# Substitutions in an antibody Fv against a GAF domain-containing protein

The target is a GAF domain-containing protein from Actinomycetota, possibly a single domain of a longer chain.

Target sequence: MDERQQLAVEALRNETTLPGLLHAATRELVEVVDGLACTISRVVGDVLIQVAEHARDGRTLVLGHGYLISDFPLTGTALQQAQPKLVSLLDPNPDPREAVLLAELKLDSLLMLPLLGPAGPWGLAEIYVNGRRFDEKDLARAGVVAAAFGERLANLPAPASAR

Starting Fv: VH: QVQLVQSGAEVKKPGASVKVSCKASGYTSDSALINWMRQAPGQGLEWMGWILVIEGITKYADKFQGRVTFTLDTSISTAYMELSRLRSDDTAVYYCARTHIRRPGEEYWGQGTLVTVSS VL: DVVMTQSPLSLPVTLGQPASISCRSSQSLVDVIGYTYLHWYLQKPGQSPQLLIYKVSNRVSGVPDRFSGSGSGTDFTLKISRVEAEDVGVYYCMQSLTNPYTFGQGTKLEIK

In silico complex, binder last:
Amino acid sequence: MDERQQLAVEALRNETTLPGLLHAATRELVEVVDGLACTISRVVGDVLIQVAEHARDGRTLVLGHGYLISDFPLTGTALQQAQPKLVSLLDPNPDPREAVLLAELKLDSLLMLPLLGPAGPWGLAEIYVNGRRFDEKDLARAGVVAAAFGERLANLPAPASAR
Amino acid sequence: QVQLVQSGAEVKKPGASVKVSCKASGYTSDSALINWMRQAPGQGLEWMGWILVIEGITKYADKFQGRVTFTLDTSISTAYMELSRLRSDDTAVYYCARTHIRRPGEEYWGQGTLVTVSS
Amino acid sequence: DVVMTQSPLSLPVTLGQPASISCRSSQSLVDVIGYTYLHWYLQKPGQSPQLLIYKVSNRVSGVPDRFSGSGSGTDFTLKISRVEAEDVGVYYCMQSLTNPYTFGQGTKLEIK
């Protein structure tokens, strides 16, 4: 684990609340892959609810709250398989639904990264970059941060102990 | 049927805080958002924010950031809204509304809680 | 903040006649995926608001089919094909795309 990944993991471990953890995770995911933006959505049944967003260039990703997973087959596959998925407009035949999203956002490439909890998929991180594709080094770095997120999420103060 | 019952009317002095409760009865799902709104006398509706029931994740309108706190007590199916540093223009009827995330047409409103801020 | 402008603000209607309420937003209410976050509420006298129509045109279960919603982008309309006495109240449009979520000023529908 390199120094940048170690800094990211430490930043997540220092968070004591879920909102703080979510904010740190979006920021650190962007940093470890030199990305432009990251969103995190909570899985609630068959719906994704966006709960955090960070963009290096200050842009706002205009996303409403609540999307049907069935409207995005590749997203559904990523969550069901608990596996990252990559999409790029730089490829000749990107997944059609994700390609429309990327084109509307004016972003070139997307890394979909499941965030796992004890009962299966807790949420989804979506990381964006321009001018290039994500590669295996990006997957490995983002994967370390996603694992740290899941570990810290499990160790936050339990709701029954909250005041 | 789901019913939302809010706490009773309150009279507060400027600078105080108020905590309004919103209790759900009947069959409910954890797949819900609880929105909080207020309506000043003779005025329209103003959104204050929401809380995601399953995780307690909150979103606040920027105007209320730093003055409002939403909490949940899931053991008694009750949501709370606390507004601090009250001023006279916080006088309003405060509403909670519970919306099913997967079925947005399933939305229930509390009866409203009048909060009066006067010296 | 996204400004929601309703017209008219006062709408006296004869029973059995149609009614139409306009709502205009200062920004598009369409997200990048194509969902439109415009909703209609009715607040009957002395009652809490109630959702009538969500996402432009989806009628809530139990809302009579004489209510319909339409529009796109920034311009939206609520129509009542034949006004009944129970339709009296204040109608609000509301957007839930951009923080803060905002309501229109309200349209008071009355029987004349």
């Amino acid at each position: 684990m390199d120094e940048r990944q170690q800094l990211a993991v430490e930043a997540l471990r220092n968070e004591t609340t879920l909102p703080g953890l979510l904010h740190a995770a979006t920021r650190e995911l962007v940093e470890v892959v030199d990305g432009l933006a990251c969103t995190i959505s909570r899985v609630v049944g068959d719906v994704l609810i966006q709960v955090a967003e960070h963009a290096r260039d200050g842009r706002t990703l205009v996303l409403g709250h609540g999307y049907l997973i069935s409207d995005f087959p590749l997203t559904g596959t990523a969550l069901q398989q608990a596996q990252p998925k990559l999409v790029s407009l730089l490829d000749p035949n990107p997944d059609p639904r994700e390609a429309v999203l990327l084109a509307e956002l004016k972003l070139d490439s997307l890394l979909m990264l499941p965030l796992l909890g004890p009962a299966g998929p807790w949420g989804l991180a979506e990381i964006y970059v321009n001018g290039r594709r994500f590669d295996e080094k990006d997957l490995a770095r983002a994967g370390v941060v996603a694992a740290a997120f899941g570990e810290r999420l499990a160790n936050l103060p339990a709701p029954a102990s909250a005041r | 049927q789901v019913q939302l019952v809010q706490s009773g009317a309150e009279v507060k002095k400027p600078g105080a805080s108020v905590k309004v409760s919103c209790k759900a009865s009947g069959y409910t799902s954890d797949s819900a958002l609880i929105n909080w709104m207020r309506q000043a006398p003779g005025q329209g509706l103003e959104w204050m924010g929401w809380i995601l029931v399953i995780e307690g994740i909150t979103k606040y309108a920027d105007k209320f950031q730093g003055r409002v706190t939403f909490t949940l007590d899931t053991s008694i199916s009750t949501a709370y809204m606390e507004l601090s540093r009250l001023r006279s223009d916080d006088t309003a009827v405060y509403y909670c509304a519970r919306t099913h995330i997967r079925r947005p047409g399933e939305e229930y409103w509390g009866q409203g809680t009048l909060v009066t801020v006067s010296s | 903040d996204v400004v929601m402008t309703q017209s008219p603000l006062s709408l006296p209607v004869t029973l059995g006649q149609p009614a139409s309420i306009s709502c205009r937003s200062s920004q598009s209410l369409v997200d990048v995926i194509g969902y439109t976050y415009l909703h209609w509420y009715l607040q009957k006298p002395g009652q809490s608001p109630q959702l009538l129509i969500y996402k432009v045109s989806n009628r809530v279960s139990g809302v009579p089919d004489r209510f319909s919603g339409s529009g796109s982008g920034t311009d939206f309309t609520l129509k009542i094909s034949r006004v009944e006495a129970e339709d009296v109240g204040v109608y609000y449009c509301m957007q839930s795309l951009t923080n803060p979520y905002t309501f229109g000023q309200g349209t008071k529908l009355e029987i004349k």

The site spans strands bearing Arg42, Val44, Val47, Ile49 and Val51, a loop that includes Val62 through Tyr67, and neighbouring helices. The heavy chain mainly faces the strands, while the light chain faces the loop and the helical residues near Asp71 and Leu101.

Binder residues carry the prefix H: or L:, and target residues have none. Numbering is sequential along each chain and follows no antibody scheme. All structures and binding outcomes here are computed, not measured.

## The light chain at the target loop

Trial 1 applies L:I33N+L:Y35L to CDR-L1 of the starting design. L:Ile33 rests against Tyr67 and Phe72, while L:Tyr35 touches Tyr67 and hydrogen-bonds to Asp71. The variant is predicted to be a far weaker binder, and it cannot be placed reliably on the target. Asparagine is polar and leucine has no hydroxyl, so lost packing, a lost hydrogen bond or both may be responsible.

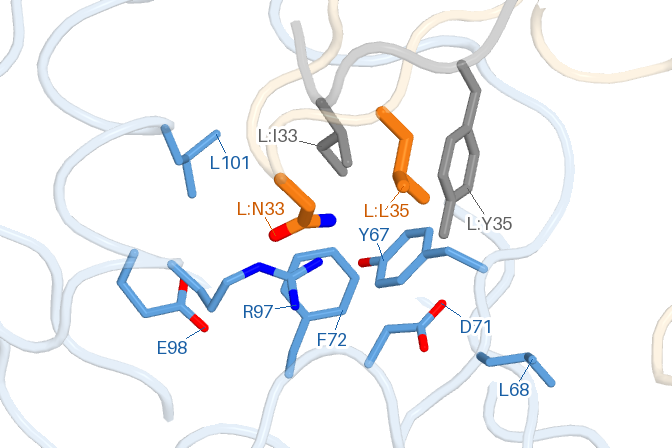
L:I33N+L:Y35L, with old side chains in gray, new ones in orange, and target residues including Tyr67, Asp71 and Phe72 in blue. In every panel, a dashed line is a polar contact in that particular model; only those that persist from model to model count as bonds in the text.

Trial 2 makes L:N99L in CDR-L3 of the starting design, where the asparagine has no lasting contact with the target. The predicted effect is that binding gets much stronger. L:Leu99 lies against Val62 and Gly64, suggesting that this stretch of loop suits a nonpolar partner. The Fv also shifts: H:Lys59 reaches Val51, H:Arg102 reaches Gly45 and L:Asp31 reaches His65, while CDR-L1 gives up contacts with Val62 and Tyr67. This variant becomes the current lead.

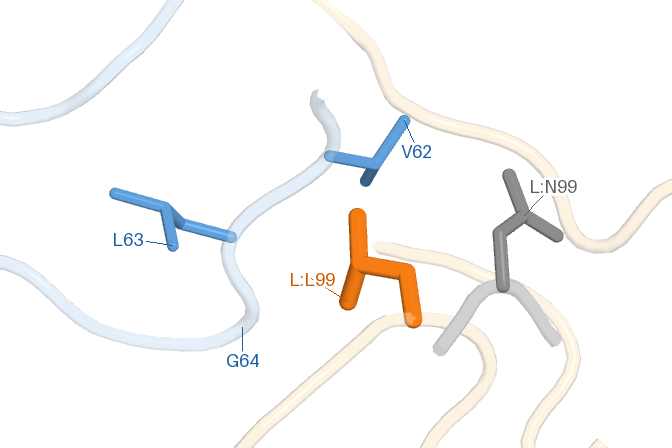
L:N99L beside target Val62, Leu63 and Gly64.

## CDR-H2 and CDR-H3 at the strands

Trial 3 makes H:I57R in CDR-H2, replacing an isoleucine that sits against Leu18, Leu22 and Val51. Evaluated for its effect on binding, the substitution draws a strongly unfavorable computed call. No dependable bound arrangement emerges, probably because a long, charged side chain is poorly accommodated on this aliphatic patch.

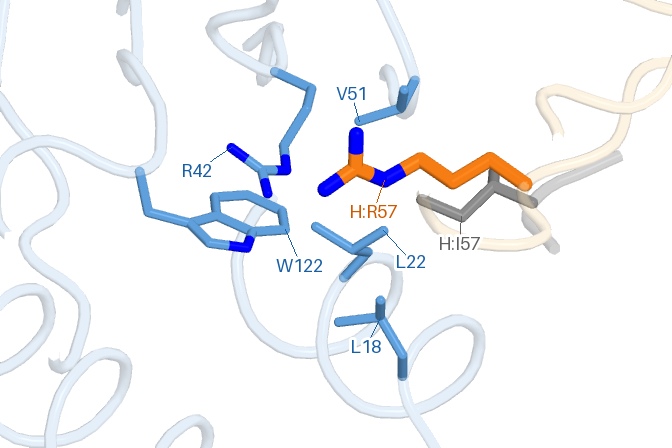
H:I57R laid onto the current lead's pose, near target Leu18, Leu22, Arg42 and Val51.

Trial 4 makes H:I54E, where the isoleucine only grazes Arg42. As a variant of the current lead, it is predicted to be about as effective a binder, and it is not kept. The glutamate finds no stable partner, so a nearby opposite charge appears insufficient to produce a salt bridge.

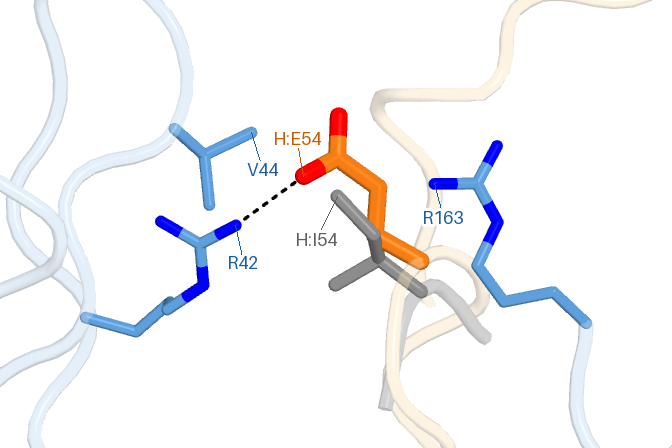
H:I54E with target Arg42, Val44 and Arg163.

Trial 5 makes H:E55K. The glutamate forms a salt bridge with Arg42, hydrogen-bonds to Trp122 and touches Leu18. The expected effect is that binding gets much weaker. The variant's placement is uncertain, but the charge reversal plausibly turns attraction to Arg42 into repulsion and removes the acceptor for Trp122.

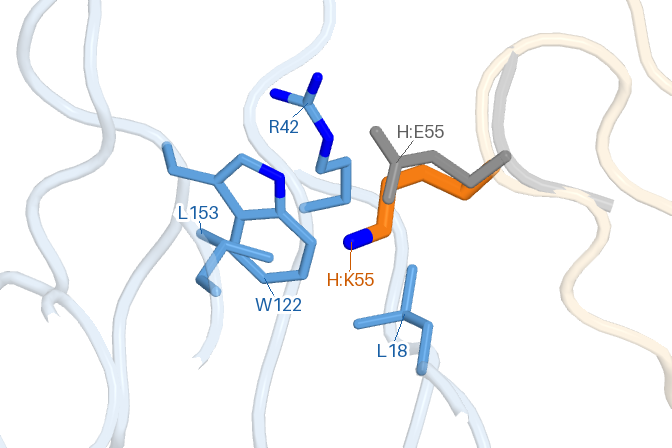
H:E55K laid onto the current lead's pose, near target Leu18, Arg42 and Trp122.

Trial 6 combines H:I101T+L:T98N. H:Ile101 in CDR-H3 covers Val44, Val47 and Ile49, while L:Thr98 in CDR-L3 brushes Val62 and Gly64. The computed call on binding is unfavorable. H:Thr101 retains only Ile49, and L:Asn98 remains as marginal as the residue it replaces. Nearby, H:Leu52 gains Val44, H:Ile57 gains Trp122, and H:Arg102 moves its packing from Gly45 to Asp46. Reduced hydrophobic cover is a reasonable explanation, although neither substitution is tested alone.

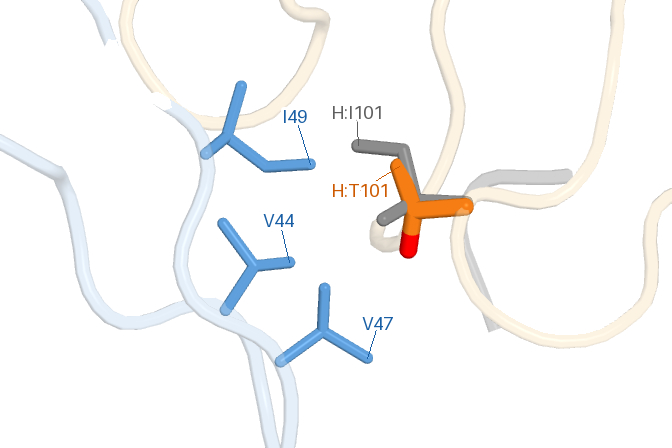
H:I101T against target Val44, Val47 and Ile49.

Trial 7 makes H:I57Y, again replacing the isoleucine on Leu18, Leu22 and Val51. This variant is modelled as a far weaker binder than the current lead, with no trustworthy pose. Tyrosine is uncharged, so charge cannot explain both results here. Like arginine, it is larger than isoleucine and has a polar end, suggesting that the patch prefers a compact nonpolar residue.

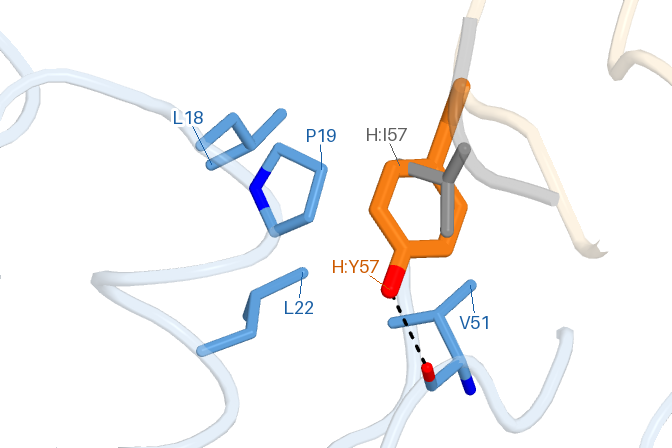
H:I57Y with target Leu18, Pro19, Leu22 and Val51.

## Light-chain tyrosines at Gly64 and His65

Trial 8 makes L:Y101R in CDR-L3. The tyrosine lies against Gly64 and hydrogen-bonds to its backbone. Binding is predicted to get neither stronger nor weaker, and the current lead stands. Arginine preserves the hydrogen bond without the packing, and L:Asp31 loses contact with His65. The ability to donate that bond may matter more than the ring.

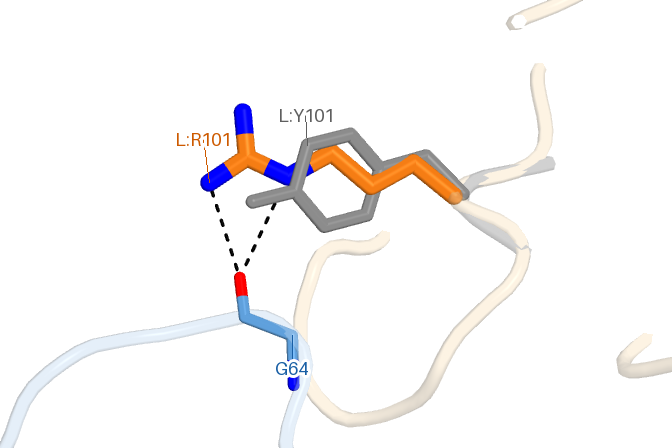
L:Y101R beside target Gly64.

Trial 9 makes L:Y37T in CDR-L1, where the tyrosine both touches and hydrogen-bonds to His65. The predicted effect on binding is judged unfavorable. Threonine still touches His65 but makes no hydrogen bond, while L:Ile33 gains Tyr67 and H:Arg102 loses Gly45. The short side chain probably cannot reproduce the tyrosine's combination of ring surface and hydroxyl reach.

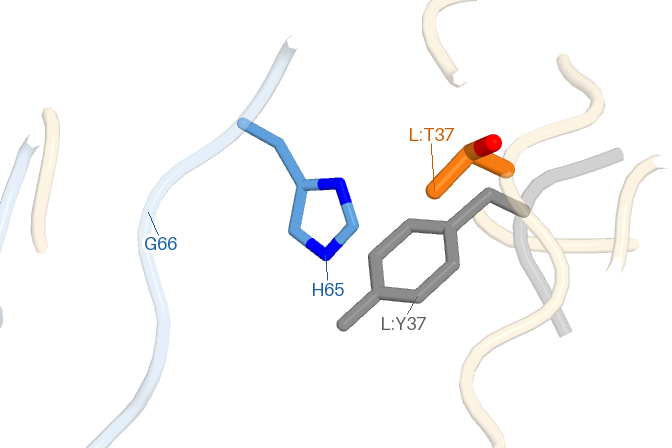
L:Y37T beside target His65 and Gly66.

## Around Glu53, Val44 and His65

Trial 10 makes H:K59G in CDR-H2. The lysine lies along Val51 and forms a salt bridge with Glu53. As a variant of the current lead, it is predicted to be a much weaker binder. Glycine makes neither contact. Across the interface, L:Leu97 loses its backbone hydrogen bond with Gly64 and L:Tyr101 its packing there, although L:Leu99 gains Leu63. The lysine may therefore help seat the whole Fv.

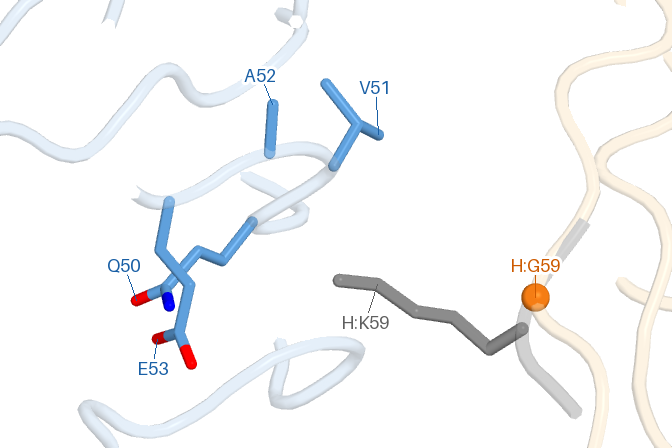
H:K59G with target Gln50, Val51, Ala52 and Glu53.

Trial 11 makes H:S31E in CDR-H1, where the serine scarcely reaches Val44. The modelled effect is that binding gets stronger. H:Glu31 settles against Val44 without forming a salt bridge, so the benefit may come from its longer side chain more than its charge. The substitution joins L:N99L in the current lead.

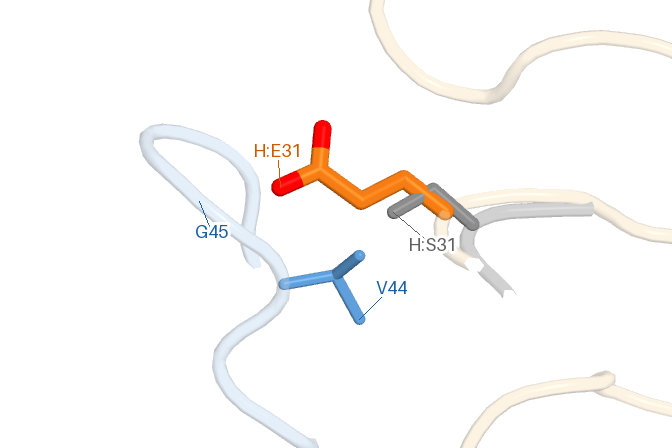
H:S31E beside target Val44 and Gly45.

Trial 12 combines H:E31I+L:Y37H, replacing the glutamate on Val44 and the tyrosine hydrogen-bonded to His65. The computed call on binding is strongly unfavorable. Both new residues touch the same partners, but the bond to His65 is gone. H:Ile101 also loses Val44, and L:Tyr35 loses its bond to Asp71. Trial 9 makes position 37 a plausible contributor, but the effects of the two substitutions cannot be separated.

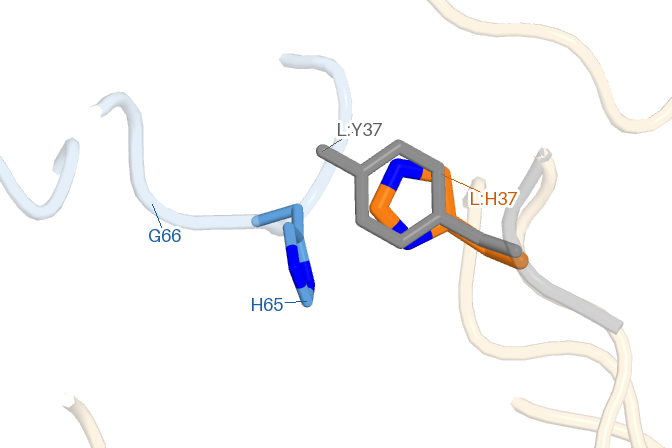
L:Y37H beside target His65 and Gly66.

## Near Phe72 and Ile49

Trial 13 combines L:I33V+L:S96Y. In the current lead, L:Ile33 contacts Asp71, Phe72 and Arg97, while L:Ser96 in CDR-L3 skims Gly64 and His65. The variant is predicted to be a similarly effective binder and is not carried forward. Valine keeps Asp71 and Phe72 but loses Arg97, and tyrosine rests on His65. A small loss and gain may cancel, or neither may matter much.

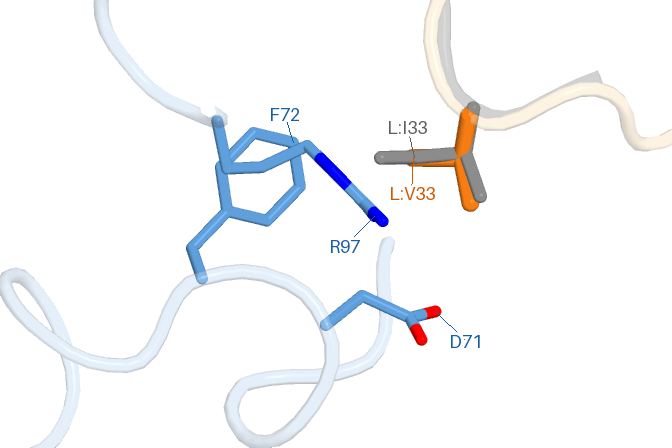
L:I33V with target Asp71, Phe72 and Arg97.

Trial 14 makes H:W50E in CDR-H2, replacing a tryptophan that leans on Ile49. Binding is expected to stay about the same, and the current lead is unchanged. Glutamate has no persistent target contact. H:Ile57 gains Pro19 and H:Lys59 bonds to the Gln50 backbone, while L:Asp31 loses His65, L:Leu99 loses Val62 and L:Tyr37 loses its hydrogen bond to His65. These changes may offset one another, and they caution against explaining trial 9 by that bond alone.

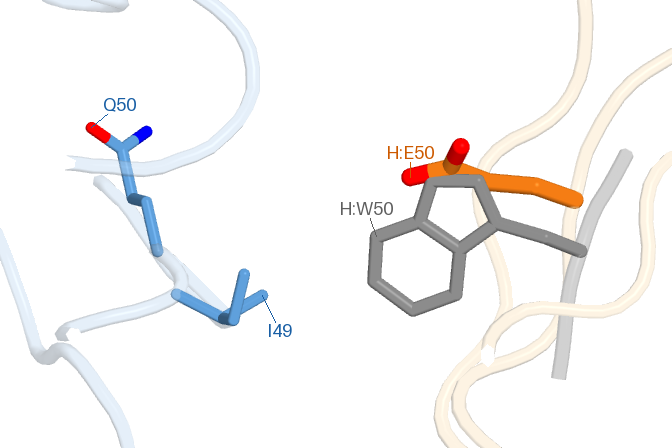
H:W50E beside target Ile49 and Gln50.

## At Arg42 and the loop backbone

Trial 15 combines H:E55D+L:L97Y. H:Glu55 pairs with Arg42 and hydrogen-bonds to Trp122, while L:Leu97 in CDR-L3 bonds backbone to backbone with Gly64. Evaluated for binding, the pair receives a favorable computed call and enters the current lead. H:Asp55 keeps the salt bridge and touches Leu18, but gives up Trp122. L:Tyr97 keeps the backbone bond, and neighbouring L:Thr98 gains a hydrogen bond to the Val62 backbone. Better seating of either CDR could explain the gain, so neither substitution takes sole credit.

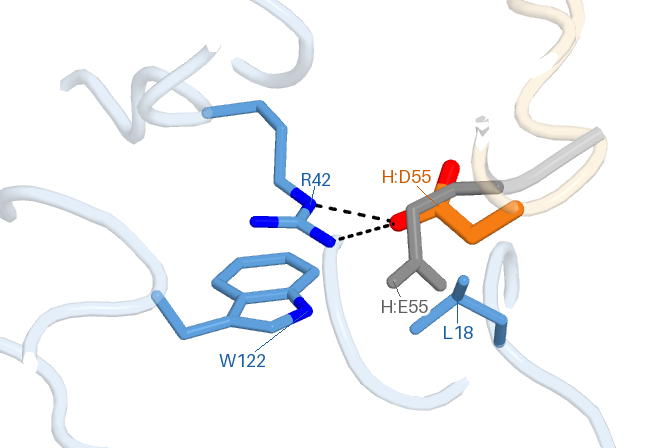
H:E55D with target Leu18, Arg42 and Trp122.

Trial 16 makes L:Y101H, replacing the tyrosine that lies against Gly64 and bonds to its backbone. As a variant of the current lead, it is predicted to bind about equally well, and it is not kept. Like arginine, histidine retains the hydrogen bond without the packing, and L:Asp31 again loses His65. This supports the inference that several kinds of donor can serve here.

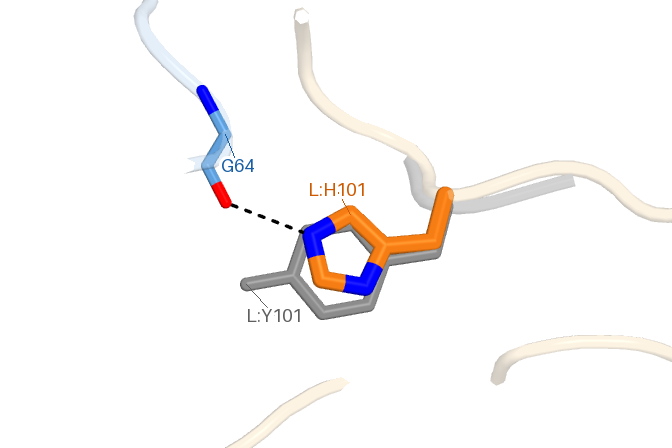
L:Y101H beside target Gly64.

## The whole interface

The best design overall comes from trial 15 and carries H:S31E+H:E55D+L:L97Y+L:N99L. It is predicted to bind far more strongly than the start, and its interface is modelled with confidence.

Final Fv: VH: QVQLVQSGAEVKKPGASVKVSCKASGYTSDEALINWMRQAPGQGLEWMGWILVIDGITKYADKFQGRVTFTLDTSISTAYMELSRLRSDDTAVYYCARTHIRRPGEEYWGQGTLVTVSS VL: DVVMTQSPLSLPVTLGQPASISCRSSQSLVDVIGYTYLHWYLQKPGQSPQLLIYKVSNRVSGVPDRFSGSGSGTDFTLKISRVEAEDVGVYYCMQSYTLPYTFGQGTKLEIK

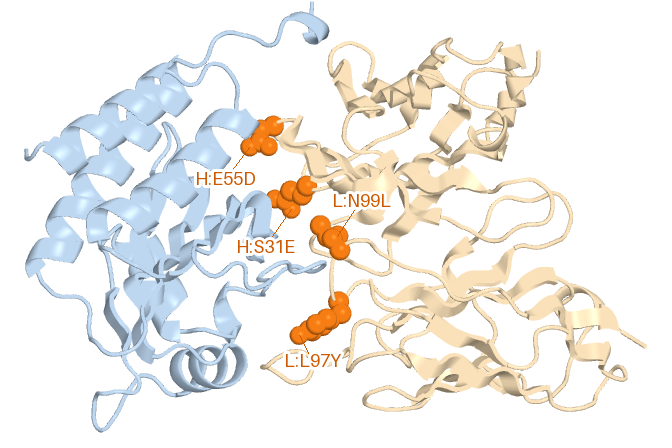
The final complex, with the target in pale blue, the binder in pale orange and side chains that differ from the start as orange spheres.

On the heavy chain, the predictions favor hydrophobic cover flanked by charge pairs. That means isoleucine at H:57 against Leu18, Leu22 and Val51, an acid at H:55 for Arg42, and lysine at H:59 for Val51 and Glu53. They also favor glutamate over serine at H:31, reaching Val44, and, on evidence from a paired substitution, isoleucine at H:101.

On the light chain, they favor leucine at L:99 against Val62 and Gly64, tyrosine at L:37 against His65, and hydrogen bonds from CDR-L3 to the target loop's backbone. Tyrosine at L:97 is supported only together with aspartate at H:55. A nonpolar L:33 and a tyrosine at L:35 appear worth keeping near Phe72 and Asp71. There is more freedom at L:101, which accepts different donors, and at H:50 and H:54, which tolerate glutamate.

The predictions argue against large, polar-ended side chains at H:57, a positive charge at H:55, removing the side chain at H:59, and shortening the one at L:37.